The starting design is a 116-residue nanobody modelled against a putative acyl carrier protein from Termititenax.

Starting nanobody: QVQLQESGGGLVQAGGSLRLSCVASGRISSDNVMVWFRQAPGKERKFVAAIQGDRTYFAESVKGRFTISRDNAKNTVHLQMNSLKPEDTAVYYCHSFNLKLDDNYWGKGTQVTVSS

Target: MSIKETIQKTIKEHFAAFYKKPLAPGDNLFAQGVLDSMGIVGLITYLEEKLQAVIEPEDITEENFATIETIAALVQKKIK

Numbering is sequential along each chain, with no antibody scheme applied. The nanobody's V33 (CDR1), its A50, Q52, R55 and Y57 (CDR2) and its framework F47 cover the target helix running from S37 to T45. In CDR3, F97 and L99 reach from that helix to the target's I60 and T61, while framework residues F37, R45 and W106 gather around the target's P57. All structures and binding effects here are computed, and only experiments could confirm them. Each mutant is built on and compared with the parent, the best design so far.

What happens when CDR3 trades an aromatic ring for a small polar side chain in F97T?

Prediction: Binding is much weaker. F97 spans the target's S37, V41 and I60, whereas the mutant has no reliable binding pose. Threonine is probably too short to bridge the helix and the I60 loop.

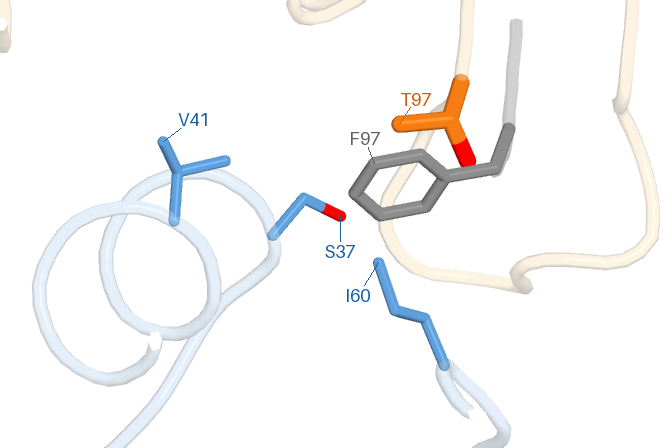
F97T beside target S37, V41 and I60, with the old side chain gray, the new one orange and target residues blue. Each close-up shows one of several predicted models, with close polar atoms joined by dashes; the description keeps to bonds found in a majority of the models.

How does R55I, which removes a positive charge from CDR2, affect binding?

Prediction: The effect is about neutral. Arginine forms a salt bridge with the target's D36 and touches M38; isoleucine keeps only the M38 contact. The salt bridge seems to add little, as is common for ion pairs exposed to water.

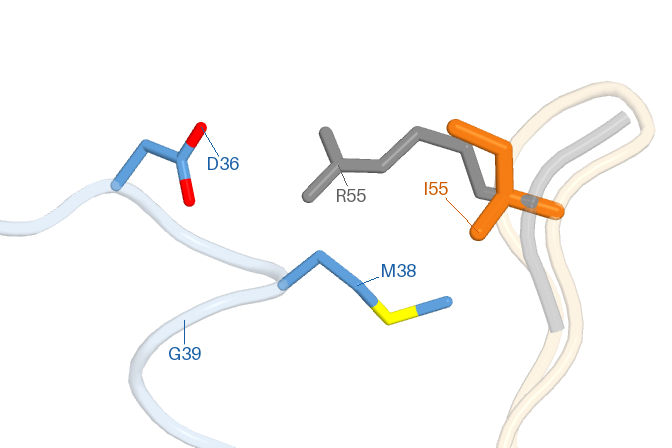
R55I with target D36, M38 and G39.

What does a larger hydrophobic side chain do in CDR2, as in A50L?

Prediction: The effect is strongly negative. Alanine's methyl group sits against the target's M38 and V41, and with leucine the model finds no convincing pose. The site probably has too little room for the extra atoms.

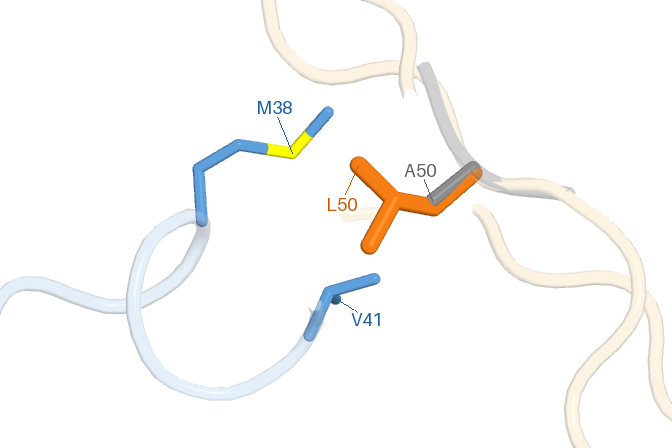
A50L overlaid on the parent's pose, near target M38 and V41.

Does it matter where a CDR3 side chain branches, as in L99I?

Prediction: Binding is stronger. Leucine contacts the target's F30, I40 and T61. Isoleucine keeps these, adds S37, I60 and E62, and hydrogen-bonds to S37 through its backbone. The two residues are the same size, so the gain likely comes from shape. This mutant becomes the parent.

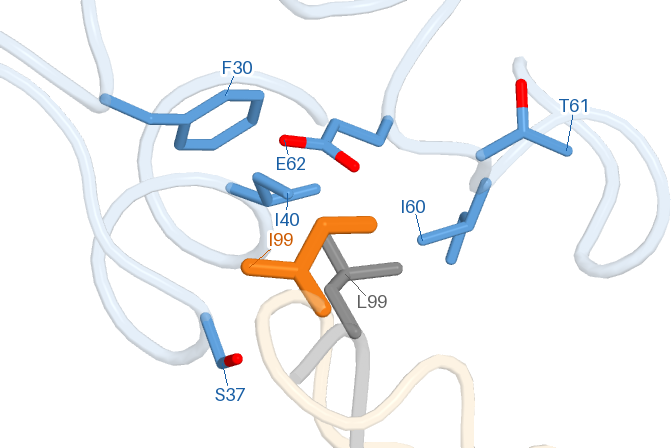
L99I among target F30, S37, I40, I60, T61 and E62.

How does the interface respond to Q52W in CDR2?

Prediction: The mutation is highly unfavorable. Tryptophan keeps glutamine's contact with the target's M38 and adds D36, and the binder's F97 gains I40. However, the binder's V33 loses M38 and its E44 loses E56. The bulky ring may disturb the fit around M38.

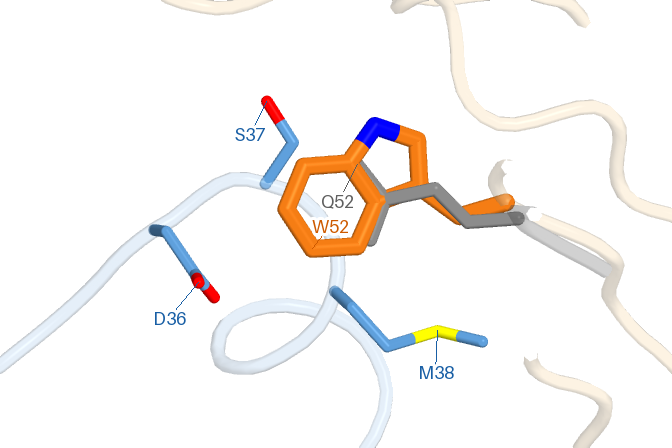
Q52W next to target D36, S37 and M38.

What follows from shrinking a CDR1 and a CDR3 side chain together in V33G/F97L?

Prediction: Binding is weaker. Valine rests on the target's S37 and M38, while glycine only grazes M38. Leucine holds I60 but gives up the ring's contacts with S37 and V41. The binder's E44 also lies near the like-charged target E56. Either mutation could be responsible, since both uncover part of the helix.

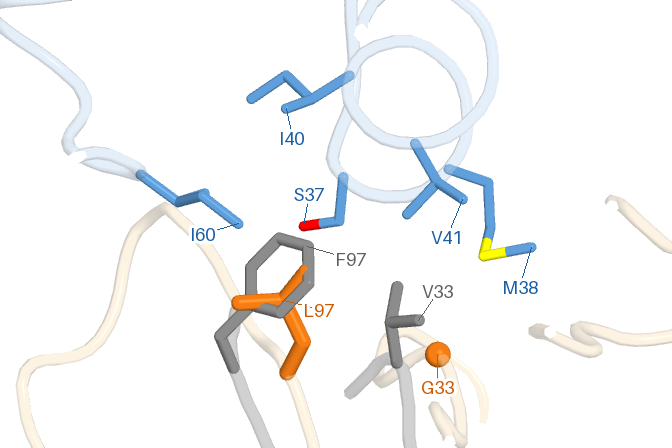
V33G/F97L with target S37, M38, V41 and I60.

And if position 33 grows while position 99 turns polar, in V33I/I99N?

Prediction: The pair hurts binding. I33 adds the target's V41. N99 hydrogen-bonds to S37 but loses isoleucine's packing, and the binder's L101 now touches I40, I60 and T61. The binder's A50 and Q52 both lose M38, and F97 loses V41. This mutant alone cannot separate the two effects.

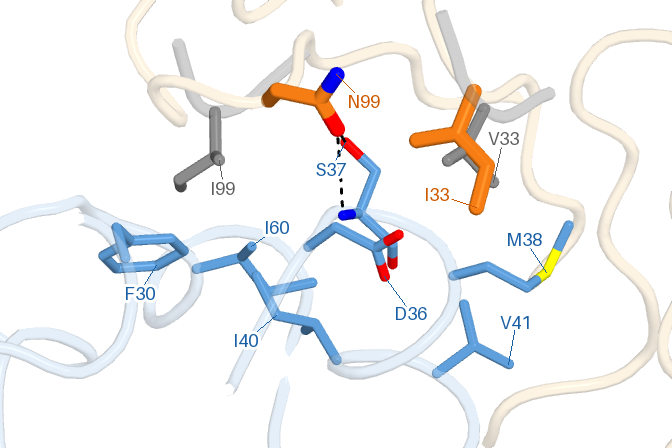
V33I/I99N near target F30, S37, M38, I40, V41 and I60.

What comes of a smaller side chain at 33 with a larger one at 50, in V33S/A50L?

Prediction: Binding is far weaker. In the parent, both positions touch the target's M38; the mutant settles into no dependable pose. A50L did the same alone on the starting design, so serine apparently does not make room for it, and serine's own effect is unknown.

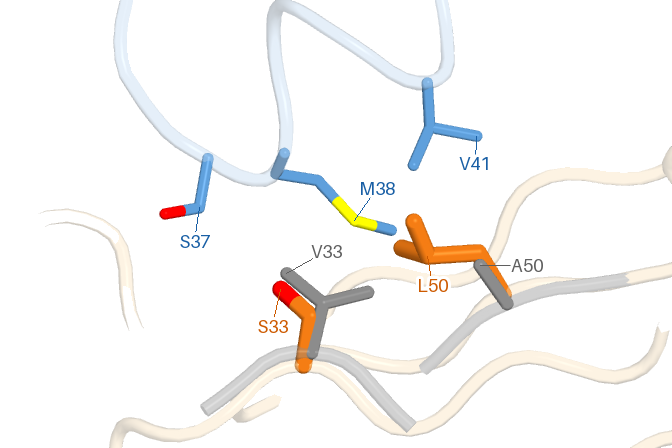
V33S/A50L overlaid on the parent's pose, beside target S37, M38 and V41.

How does CDR3 take the two prolines of I99P/N104P?

Prediction: The effect is negative. P99 still touches the target's F30, S37, I40 and E62, but loses I60, T61 and the backbone hydrogen bond to S37 (proline has no amide hydrogen to donate). P104 gives up asparagine's faint contact with I60, and the binder's E44 nears the target's E56. Either proline may contribute.

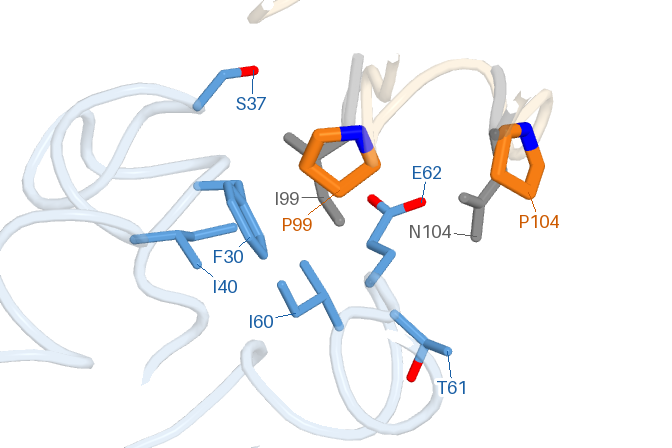
I99P/N104P with target F30, S37, I40, I60, T61 and E62.

What about I99T, which keeps isoleucine's branch point and introduces a hydroxyl?

Prediction: The mutation is unfavorable. Threonine keeps the backbone hydrogen bond to the target's S37 and adds another, but the packing around F30, I40 and I60 disappears. The binder's F97 picks up I40 while A50 loses M38. Hydrophobic filling appears to be worth more here than an extra hydrogen bond.

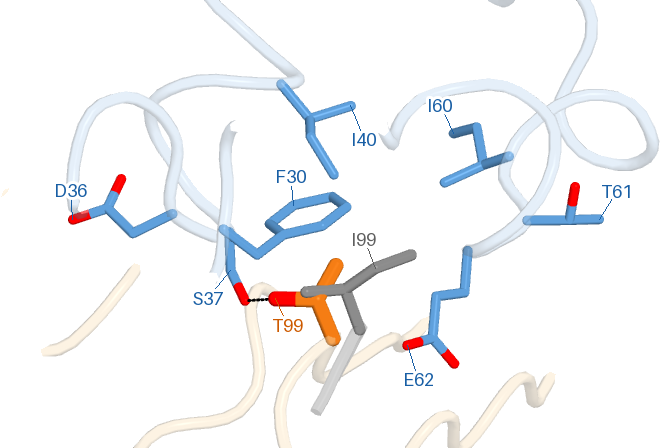
I99T among target F30, S37, I40, I60 and T61.

What is the effect of an indole ring in CDR1, with V33W?

Prediction: It hurts binding greatly. Valine fits against the target's S37 and M38, but tryptophan leaves the complex without a credible pose. The space against the helix is probably too tight for it.

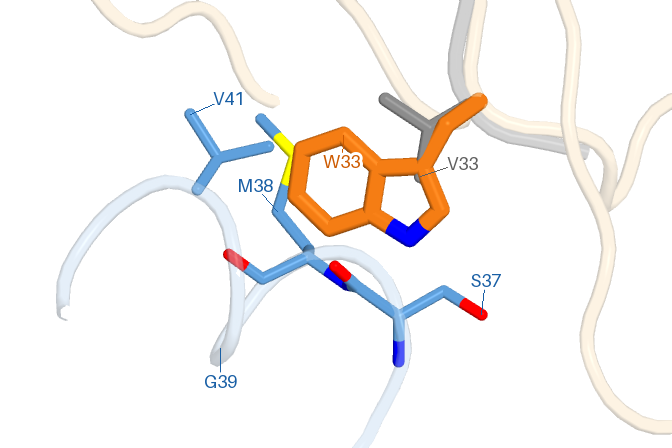
V33W overlaid on the parent's pose, near target S37, M38, G39 and V41.

How does a short, neutral amide fare in CDR2, with R55N?

Prediction: Binding is essentially unchanged. In this parent, arginine simply lies against the target's M38, which asparagine hardly reaches. The binder's A50 loses M38 and its F37 gains E56. Together with R55I, this suggests a tolerant position.

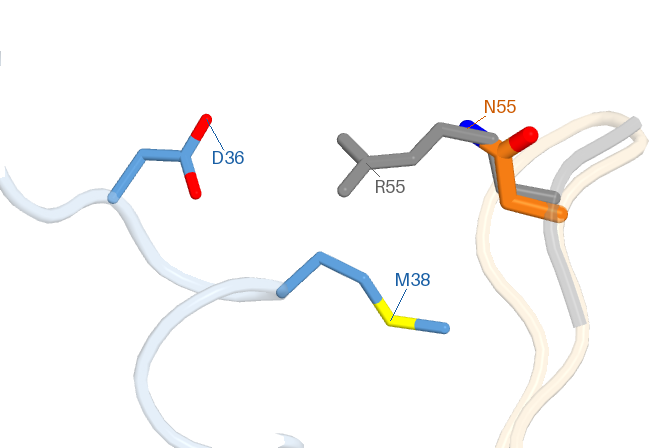
R55N beside target D36 and M38.

What changes when F97I puts an aliphatic side chain in place of the ring?

Prediction: Binding is weaker. Like leucine earlier, isoleucine touches the target's I60 but misses S37 and V41. Being hydrophobic seems insufficient without phenylalanine's reach and flat face.

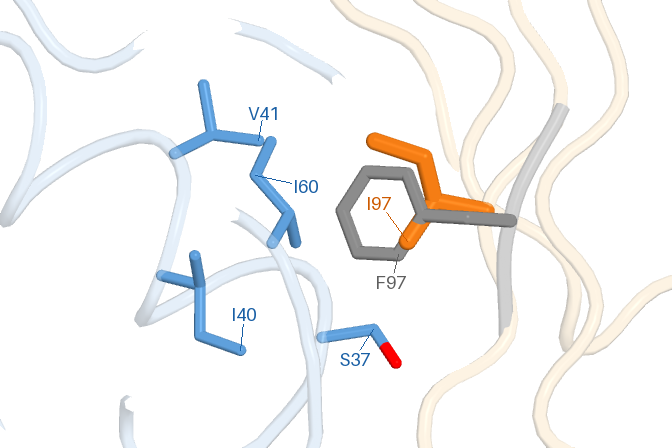
F97I with target S37, I40, V41 and I60.

What does Q52L do, placing a hydrophobic residue beside the target's methionine?

Prediction: The effect is negative. Leucine touches the target's M38 just as glutamine does, but the binder's A50 loses its contact with M38. As with tryptophan, a neighbor's packing may be disturbed, although the contacts explain little here.

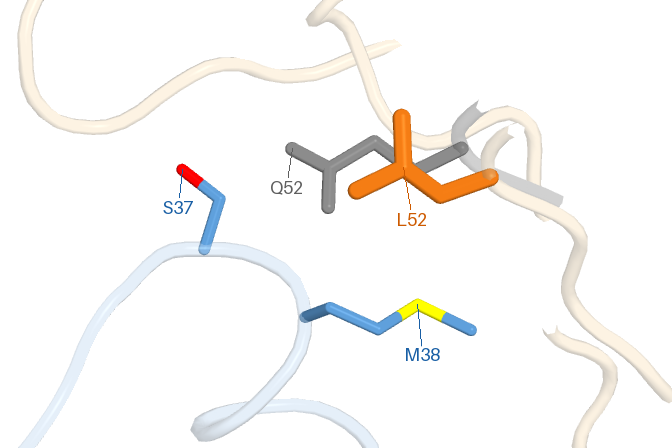
Q52L near target S37 and M38.

How much does one added carbon matter, with V33I on its own?

Prediction: It hurts binding. Isoleucine keeps the target's S37 and M38 and reaches V41, but the binder's A50 loses M38 and F97 loses V41. Both losses also appeared in V33I/I99N, suggesting that the longer side chain displaces its neighbors' packing.

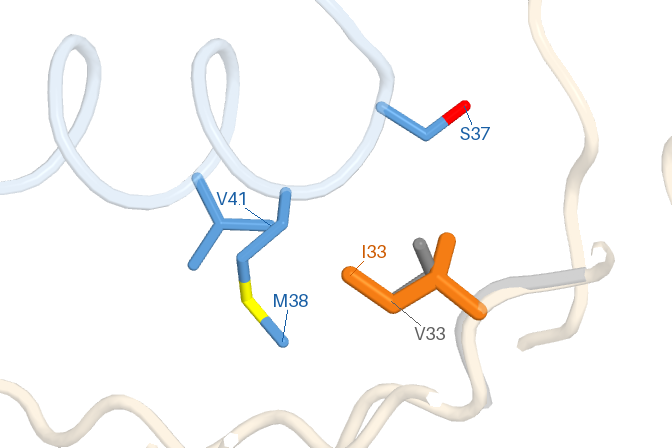
V33I against target S37, M38 and V41.

What happens when Y57E swaps a CDR2 aromatic residue for an acid?

Prediction: The effect is positive. Tyrosine lies over the target's V41, G42 and T45; glutamate keeps V41 and G42 and trades T45 for M38. No salt bridge appears, and the contacts offer no clear reason for the gain. Y57E joins L99I in the parent.

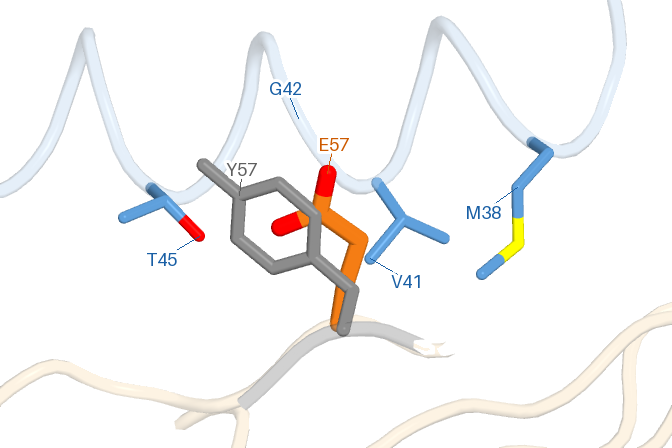
Y57E with target M38, V41, G42 and T45.

How does K100A/N104Q, removing a charge and lengthening an amide in CDR3, play out?

Prediction: The pair is favorable. Position 100 only brushes the target's S37, as either lysine or alanine. N104 scarcely meets I60, whereas the longer Q104 hydrogen-bonds to its backbone, and the binder's F37 gains E56. The new bond is a plausible cause, but neither mutation is tested alone. Both are carried into the parent.

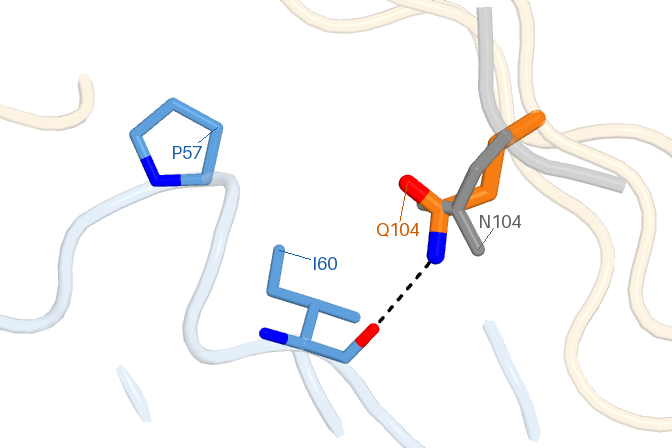
N104Q beside target P57 and I60.

What does a long, charged side chain do in place of the CDR3 ring, in F97R?

Prediction: Binding is much weaker. Arginine touches the target's I60 and hydrogen-bonds to its backbone, but leaves S37 and V41. The binder's Q104 loses its own bond to I60, F47 loses I44, and F37 loses E56. Arginine may compete with Q104 while failing to cover the helix as the ring does.

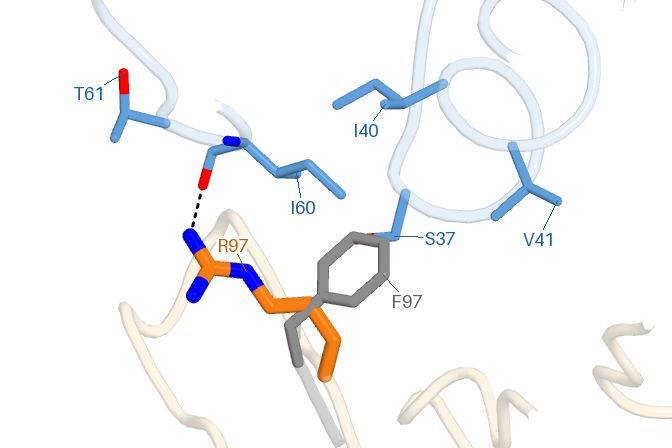
F97R among target S37, I40, V41, I60 and T61.

What results from an aromatic residue in CDR1 and an acid in CDR3, in V33F/A100E?

Prediction: The effect is strongly negative. F33 keeps the target's S37 but exchanges M38 for V41, and E100 makes no lasting contact. The binder's F97 loses V41, F47 loses I44, and F37 loses E56. Crowding at 33 would fit the other enlargements there, though the glutamate's share is unknown.

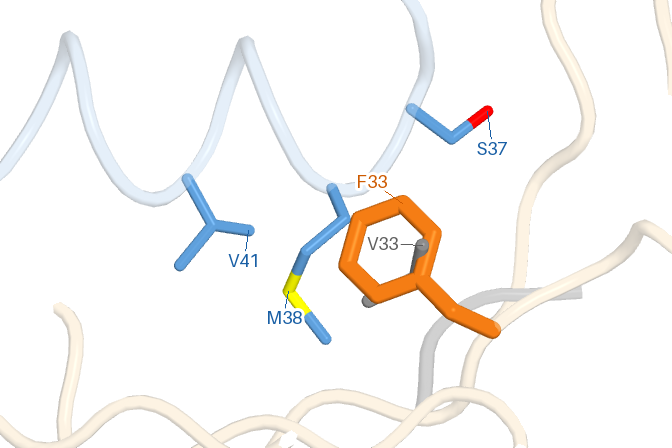
V33F/A100E, showing F33 near target S37, M38 and V41.

The best design carries Y57E/L99I/K100A/N104Q. It is predicted to bind far more strongly than the starting nanobody, and its interface is modelled with confidence.

Final nanobody: QVQLQESGGGLVQAGGSLRLSCVASGRISSDNVMVWFRQAPGKERKFVAAIQGDRTEFAESVKGRFTISRDNAKNTVHLQMNSLKPEDTAVYYCHSFNIALDDQYWGKGTQVTVSS

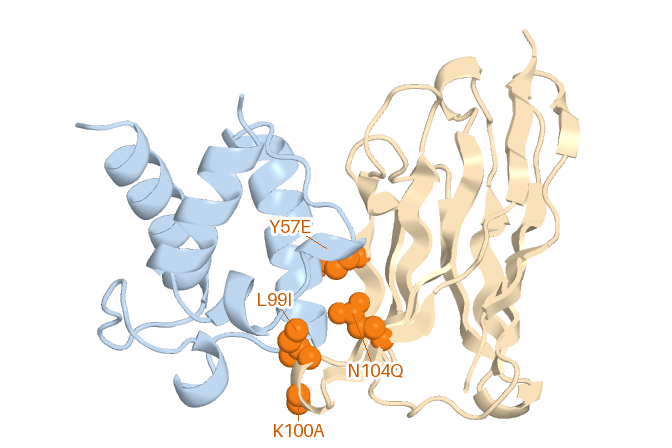
The final complex, with the target pale blue, the binder pale orange and side chains that differ from the start as orange spheres.

The predictions favor a binder that closely covers the target's S37, M38, I40 and V41 and links that helix to I60. Phenylalanine suits binder position 97, where it spans the two, and isoleucine suits 99, against the target's F30 and I40 with a backbone hydrogen bond to S37. Around M38, the preferred residues are modest in size: valine at 33, alanine at 50 and glutamine at 52.

Glutamate is favored over tyrosine at 57, and alanine at 100 is favored together with a glutamine at 104 that reaches the I60 backbone. Position 55 tolerates charged, polar and hydrophobic residues. The framework contacts around the target's P57 and E58 persist, but no mutant tests them.

The predictions argue against extra bulk at 33, 50 or 52, against losing the ring at 97, and against trading hydrophobic packing at 97 or 99 for hydrogen bonds. On this target, a new contact is expected to be a poor bargain when it costs a neighbor its hold on M38 or V41.